Side-chain changes in a minibinder against UPF0763 protein NIS_0363

The target is the UPF0763 protein NIS_0363 from Nitratiruptor sp. The site considered here comprises several beta strands, a neighbouring helix and the surrounding loops.

Target sequence: MNIEKSNGKSLMTKINNLAKELGIENPQGVTIVRLEDTEDPNKKTLELVQGSWESKAPWFVIDKEEKVHVLSTLESILHLIRSLNEAKYENFNLKLEKAILENLPIDFNDVWVVAMSEIQKRLTESKNKNLLDIDIKKLVKDIKKHHPNLFMQLKDLQFPPQGHQ

Starting minibinder, 85 residues: MPEVIVIPSPNGDAIVLAQPPGSPDTPYFIFPVESENPFEKGLEQIQALLEALEEMYEEEPSEEIEEIIDLVEEIIDELEDRLGN

This is the structural model for those sequences.
């Protein structure tokens, strides 16, 4: 299959998905422009592909290499960055909570404090310093290995040796 | 057909100032959302903008430029936090 001929439909789907991730209310109506060269190397023009020149929502820009960018004010860019970070932090925290609960903590908050401390330590020591690179399941497994007293152990559970009660 | 002004970046990527029809007085910027490393690429572009704004401020100080520099510095801080600095 020719990648160039499928790029147009794939590109529009990609833009729609990005618009949804950025919280744009009407992703099907977003303004999309193509960035074109002019005779002046310090100037380029915008060609309208979709939407309206009067739209106040962020515009998507397609460059000559068919990469997608967002055209916006500095204040709107800052808002977009904050929204993306908040969503990623919320997703990470939910996955961490689930992983901790699945390991039967005696007190969830005690494990949470240890996990946050370990995450901070790894971020400080890592050259990547990227929260999303932390393997959450392995992190909780390591905490359980180094702090077994924070989790229920099978031999601490007393079950009667009866099969049908 | 709107025209945009390109400001050279030290890393070869242009920072584009656009003034769409009916736009406010503030400049518009293009942020790379699809690149292989969008936060790192965006940081490089915004740092180049800060350098240009600081040169403008040194030549002709104004409250308007200072406010834009403050916003740019907030973006840099946010991008650096995302990268784990």

Binding was never measured, and all structures and outcomes described here are computational predictions. Each mutant is made from and compared with the template, meaning the best design so far. The first template is the starting design, which cannot be placed reliably on the target.

E78Y in the binder, when compared with the template, produces equally poor predicted binding. The change replaces an acidic side chain in helix 2 with an aromatic one. Neither design has a dependable position on the target, so no contacts can be assigned, and the change is dropped.

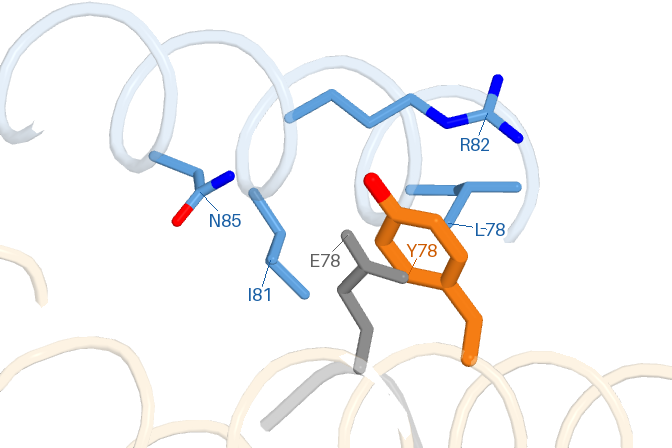
E78Y, with the old side chain in gray, the new one in orange and target residues L78, I81, R82 and N85 in blue. Here and below, any dashes link polar atoms that lie close in one sampled model; a bond that most other predictions lack is treated as absent in the text.

For P20G, F29I and G84N together, the likely result is no change in binding. Binder positions 20 and 84 lie in loops, and position 29 lies in strand 3. The complex remains too uncertain to say what any of them contributes, and the starting design stays as the template.

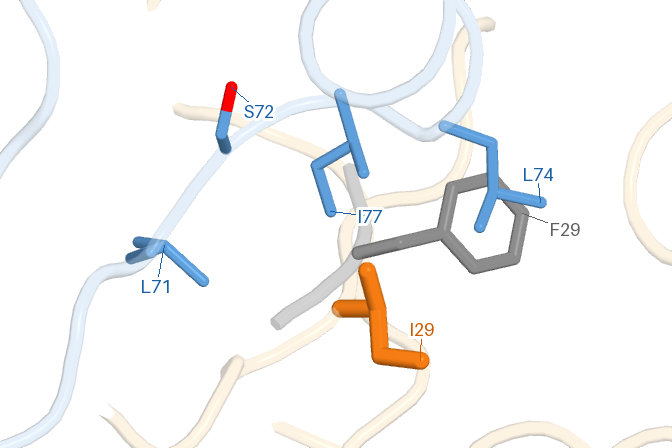
F29I with target residues L71, S72, L74 and I77.

The combination of P2I, F29L and G84N is likely to be highly beneficial for binding the target. The binder now takes up a defined position. Its I2, in strand 1, forms a backbone hydrogen bond with target L46 and rests against W53. Its L29 pairs backbones with target S72 and contacts L74 and I77, while its N84 hydrogen bonds to target N130. Two binder strands thus pair with target strands, each supported by nonpolar contacts. This mutant alone cannot apportion the credit, and all three changes enter the template.

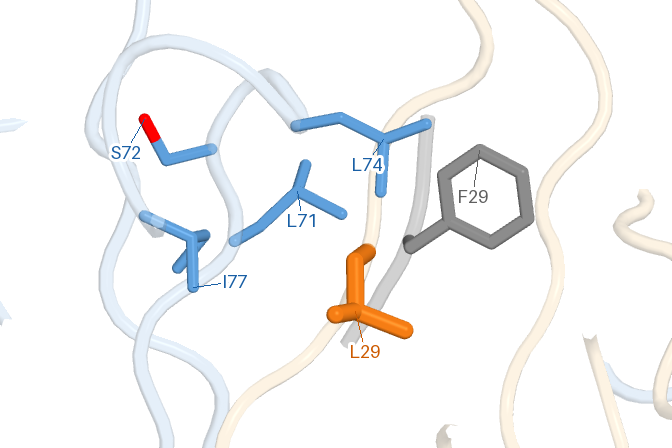
F29L with target residues L71, S72, L74 and I77.

The I2P mutant, assessed against the template, is predicted to bind far worse. Restoring proline removes the residue that engages target L46 and W53, and the whole binder loses its defined position. This isolates I2 as necessary in this background. Proline lacks an amide hydrogen and restricts the backbone, which may weaken a strand pairing on which this template depends. I2 is retained.

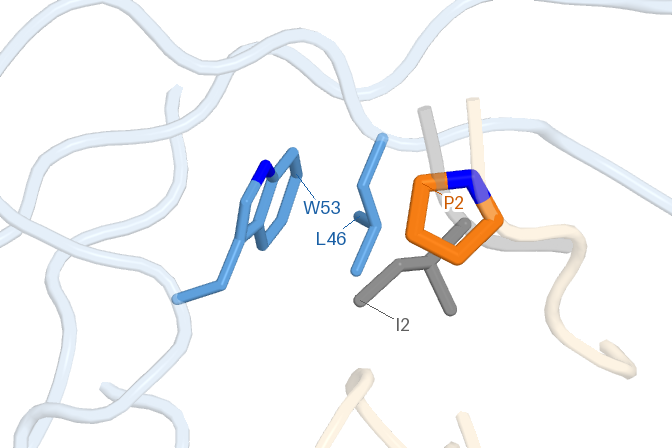
I2P with target residues L46 and W53.

I15Y produces predicted binding equivalent to that of the template. Binder I15, in strand 2, has no consistent partner, whereas tyrosine lies against target K44. Strand 1 gains contacts, but binder E78 and D81 lose hydrogen bonds to target N85 and Y89, respectively. The gains and losses may cancel, and the change is not kept.

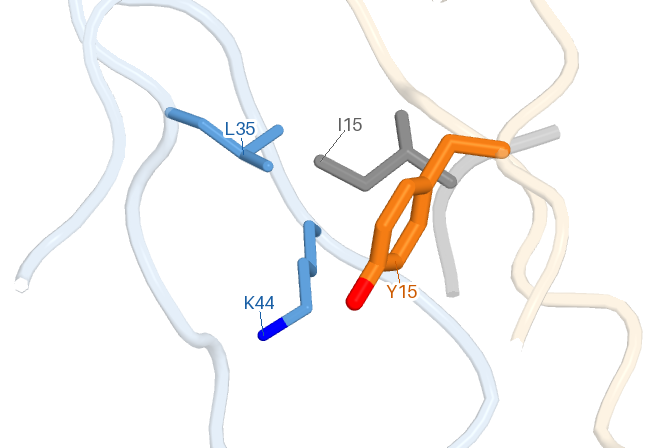
I15Y with target residues L35 and K44.

For R82F, the likely result is better binding. Binder R82, in helix 2, only grazes target L84, N85 and K88. Phenylalanine settles against L84 and N85, and its backbone hydrogen bonds to N85. A salt bridge also appears between binder E3 and target K43. The ring probably suits this patch because it covers nonpolar surface without bringing a positive charge near target K88. F82 is carried forward.

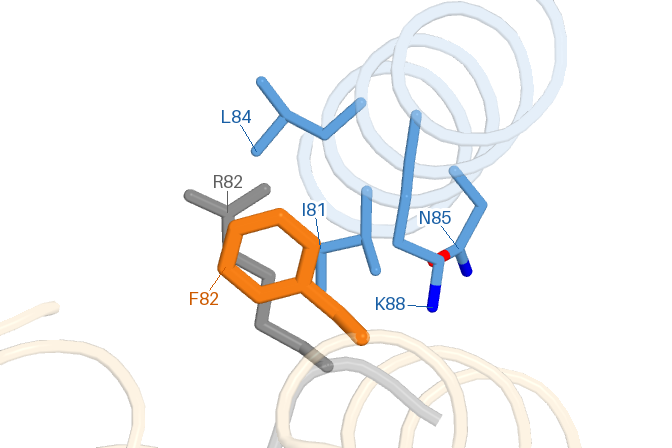
R82F with target residues I81, L84, N85 and K88.

I2M is likely to be neutral for binding, relative to the template. Methionine preserves the backbone bond to target L46 and the contact with W53, and it adds packing against L46 and W59. Meanwhile, binder P27 and L71 lose touch with target L74. Either nonpolar side chain appears adequate at this position, and the template keeps I2.

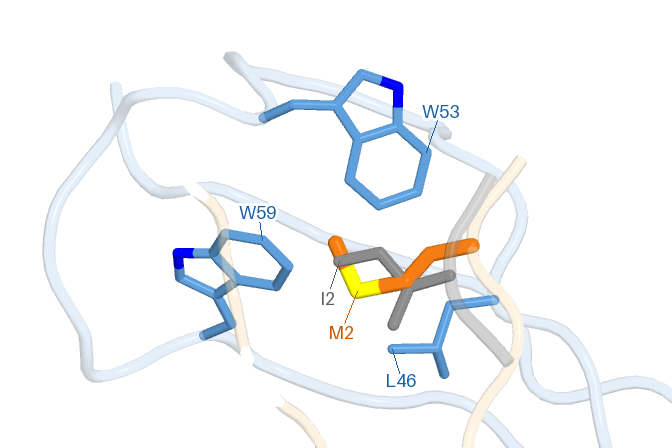
I2M with target residues L46, W53 and W59.

The mutant carrying T26F, L71I and D81Y is predicted to bind worse than the template. At binder loop position 26, phenylalanine still touches target E75 but cannot supply the hydrogen bond that threonine makes. In helix 2, binder I71 keeps target L74 but loses E75. Binder Y81 has no lasting contact, whereas aspartate bonds to target K88 and Y89. Lost polar contacts are a plausible cause, although no single change can be blamed. None is kept.

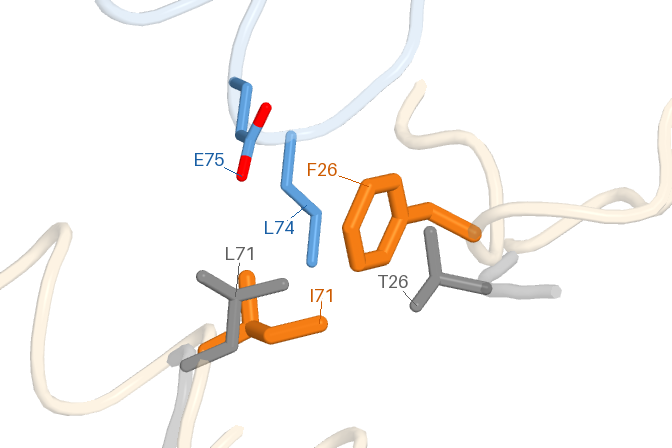
L71I and T26F with target residues L74 and E75, with the old binder superimposed on the new pose.

D81E, when compared with the template, produces about the same predicted binding. Glutamate maintains the backbone hydrogen bond to target K88 and the hydrogen bond to Y89, and it also leans on N85. The longer acid seems to do the same job as the shorter one. Elsewhere, the salt bridge from binder E3 to target K43 disappears with no evident net cost. D81 stays.

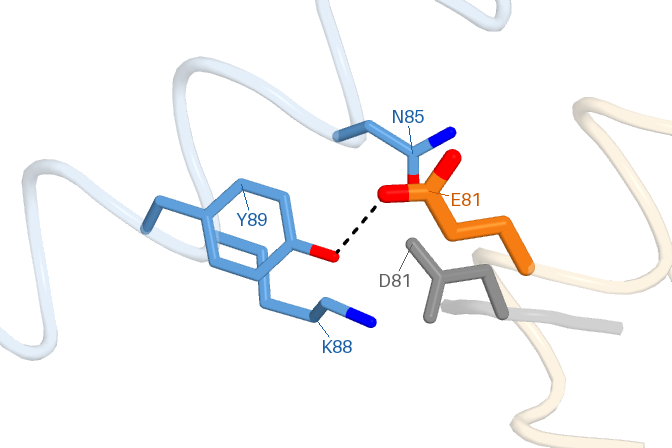
D81E with target residues N85, K88 and Y89.

For F82S, the likely result is much worse binding. Serine hydrogen bonds to target N85 but gives up the ring's packing against L84 and N85. The salt bridges from binder E3 to target K43 and from binder E74 to target R82 are also lost. Taken with the arginine result, this suggests that binder position 82 needs nonpolar bulk, for which a small polar group is no substitute. The template keeps F82.

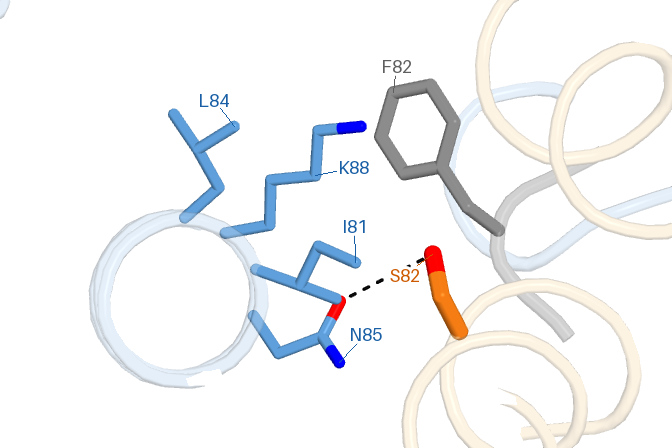
F82S with target residues I81, L84, N85 and K88.

V4D is likely to be detrimental to binding the target. Binder V4, in strand 1, pairs backbones with target K44 and sits against K44 and L46. Aspartate instead forms a salt bridge with target K43, and binder I2 loses its hold on target L46 and W53. The charge appears to pull the strand away from its pairing, a loss that the new salt bridge does not repay. V4 is retained.

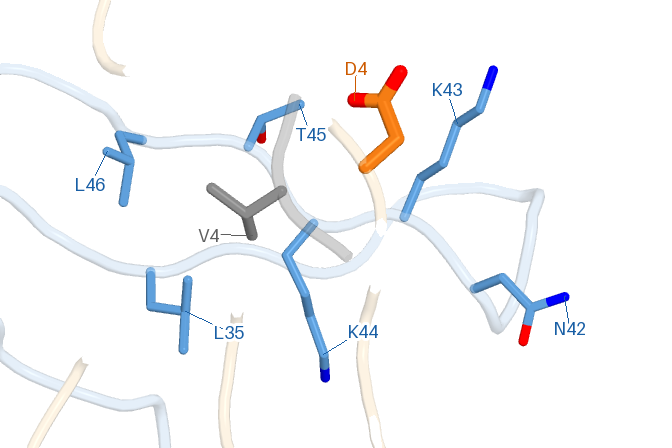
V4D with target residues L35, N42, K43, K44, T45 and L46.

The E3R mutant, set against the template, has weaker predicted binding. Binder E3, in strand 1, forms a salt bridge with target K43, while arginine only brushes K44. Binder D81 also loses its hydrogen bond to target Y89. Because the D81E mutant tolerates loss of the same salt bridge, the penalty may come partly from placing a positive charge beside two target lysines. The change is dropped.

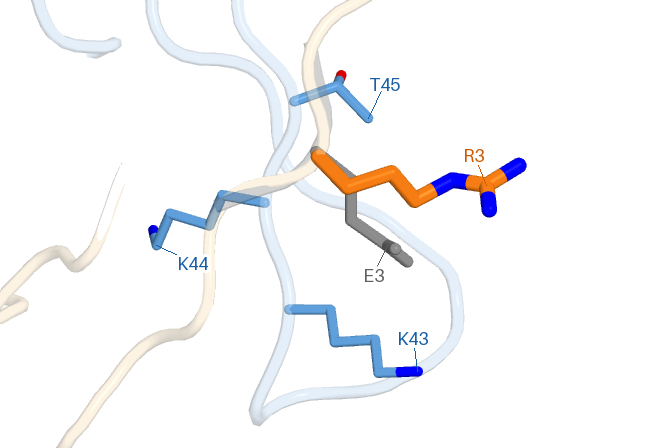
E3R with target residues K43, K44 and T45.

P21L produces modelled binding comparable to that of the template. Neither proline nor leucine at this binder loop position makes a persistent contact with the target, which is consistent with the lack of effect. Binder T26 and P27 gain contacts with target L74, but these bring no net benefit, and P21 stays.

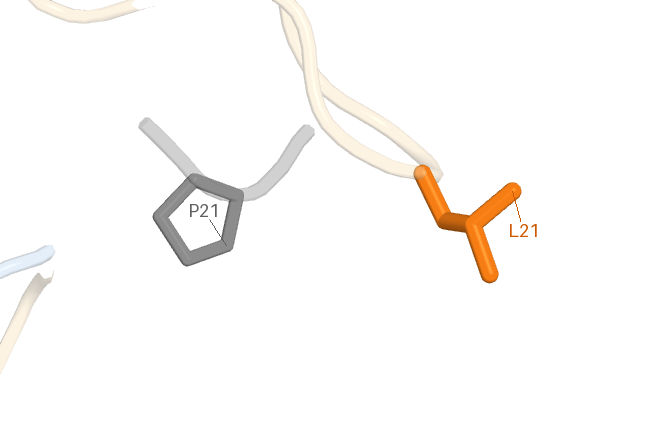
P21L, with the old binder superimposed on the new pose and no target residue near enough to draw.

For F31Q, E74S and D81T together, binding is likely unchanged. Binder Q31, in strand 3, keeps the backbone bond to target V70 and touches I77. Binder S74 stays against target L78 but forfeits the salt bridge to R82. Binder T81 trades the bonds to target K88 and Y89 for contact with N85. These polar contacts seem dispensable in this combination, although opposing effects could be hidden within it. The template is unchanged.

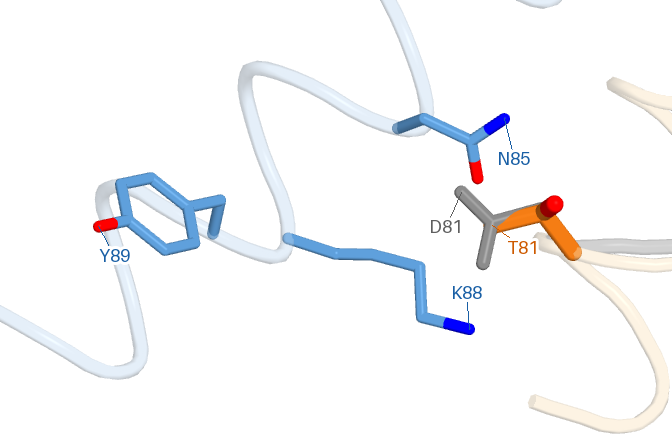
D81T with target residues N85, K88 and Y89.

N84G is likely, relative to the template, to benefit binding. In the current template, binder N84 makes only glancing contact with target N130, and glycine is similarly loose against N128, K129 and N130. Binder E34 gains a backbone bond with target V68. The local contacts do not explain the gain, though glycine may let the end of the chain settle with less strain. The change restores the starting residue and is carried forward.

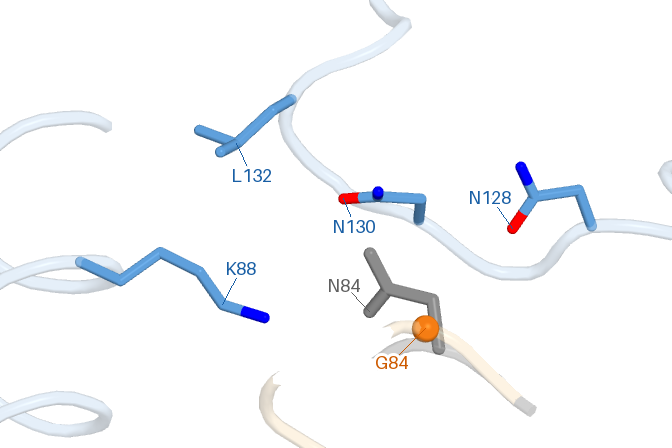
N84G with target residues K88, N128, N130 and L132.

The L29F mutant is predicted to bind better than the template. Both residues pair backbones with target S72 and contact L74 and I77, so the larger ring may simply fill the same nonpolar space more completely. Elsewhere, binder P21 reaches target W59 and binder L71 reaches target L78. F29, also a starting residue, enters the template.

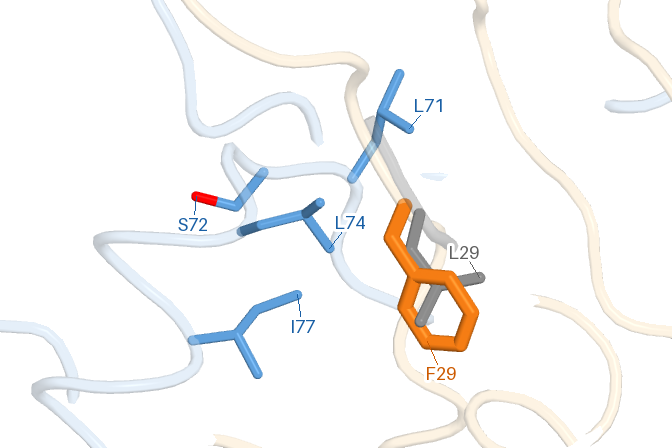
L29F with target residues L71, S72, L74 and I77.

I2P, when compared with this newer template, produces equivalent predicted binding. Proline keeps the backbone bond to target L46, presumably through its carbonyl, and still contacts W53, although it loses W59. The contrast with the earlier I2P mutant suggests that a firmer interface elsewhere makes proline tolerable. This mutant also differs from the starting design only by R82F, so that change is enough for a large predicted gain over the start. The template keeps I2.

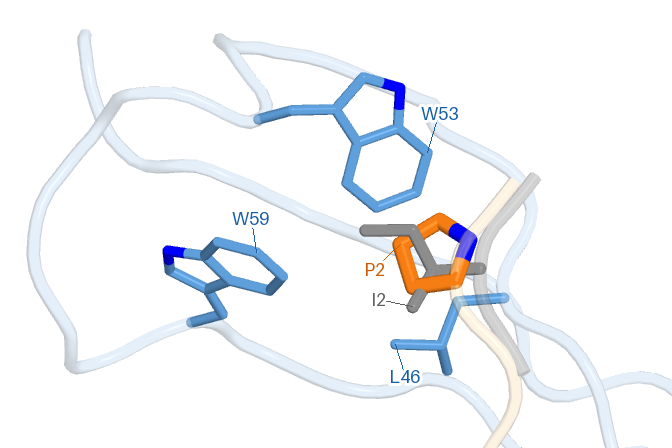
I2P with target residues L46, W53 and W59.

For F29V, the likely result is worse binding. Valine holds the backbone bond to target S72 and the contact with L74 but no longer reaches I77. Binder I2 and P21 also lose contact with target W59. Leucine and valine both fall short of phenylalanine, which supports the inference that this position rewards a large nonpolar side chain. F29 is retained.

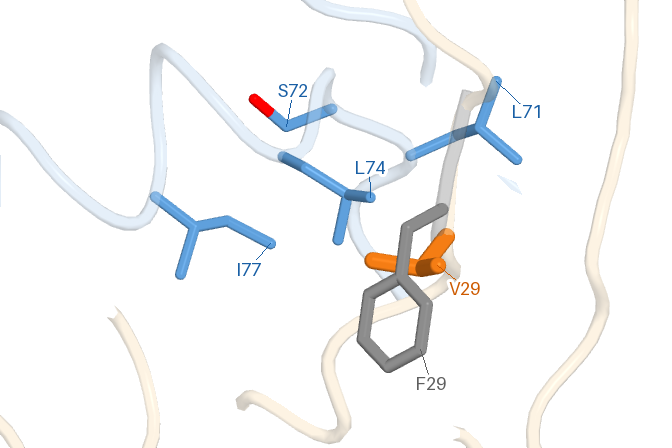
F29V with target residues L71, S72, L74 and I77.

The best design overall is the template established by L29F. It differs from the start only by P2I and R82F, has a confidently modelled interface and is predicted to bind far better.

Final sequence: MIEVIVIPSPNGDAIVLAQPPGSPDTPYFIFPVESENPFEKGLEQIQALLEALEEMYEEEPSEEIEEIIDLVEEIIDELEDFLGN

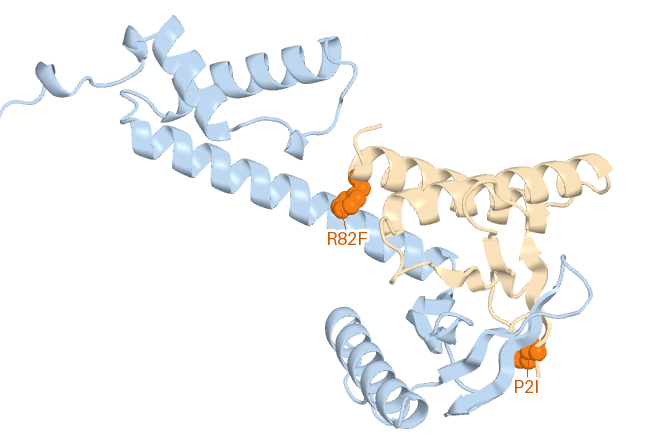
The final complex, with the target in pale blue, the binder in pale orange and the side chains that differ from the start as orange spheres.

The predictions favor a binder that pairs two strands with the target and lays a helix along the target helix spanning L74 to Y89. In strand 1, binder I2, V4 and V6 bond to the backbones of target L46, K44 and N42, respectively. The preferred side chains are nonpolar at positions 2 and 4 and acidic at position 3, opposite target K43. In strand 3, binder positions 29 and 31 bond to the backbones of target S72 and V70, and position 29 does best with phenylalanine against target L74 and I77. In helix 2, binder L71, I75 and L79 cover nonpolar target surface, and binder E78 engages target R82 and N85. The clearest tested preference in this helix is for phenylalanine at position 82, against target L84 and N85, and glycine is favored over asparagine just beyond it at binder position 84.

The predictions disfavor aspartate at binder position 4, arginine at position 3, smaller side chains at position 29, and arginine or especially serine at position 82. They also disfavor T26F, L71I and D81Y in combination, and they tolerate proline at position 2 only where the rest of the interface appears secure. Positions 15 and 21 accept the substitutions tried, and position 81 accepts glutamate, with no predicted gain.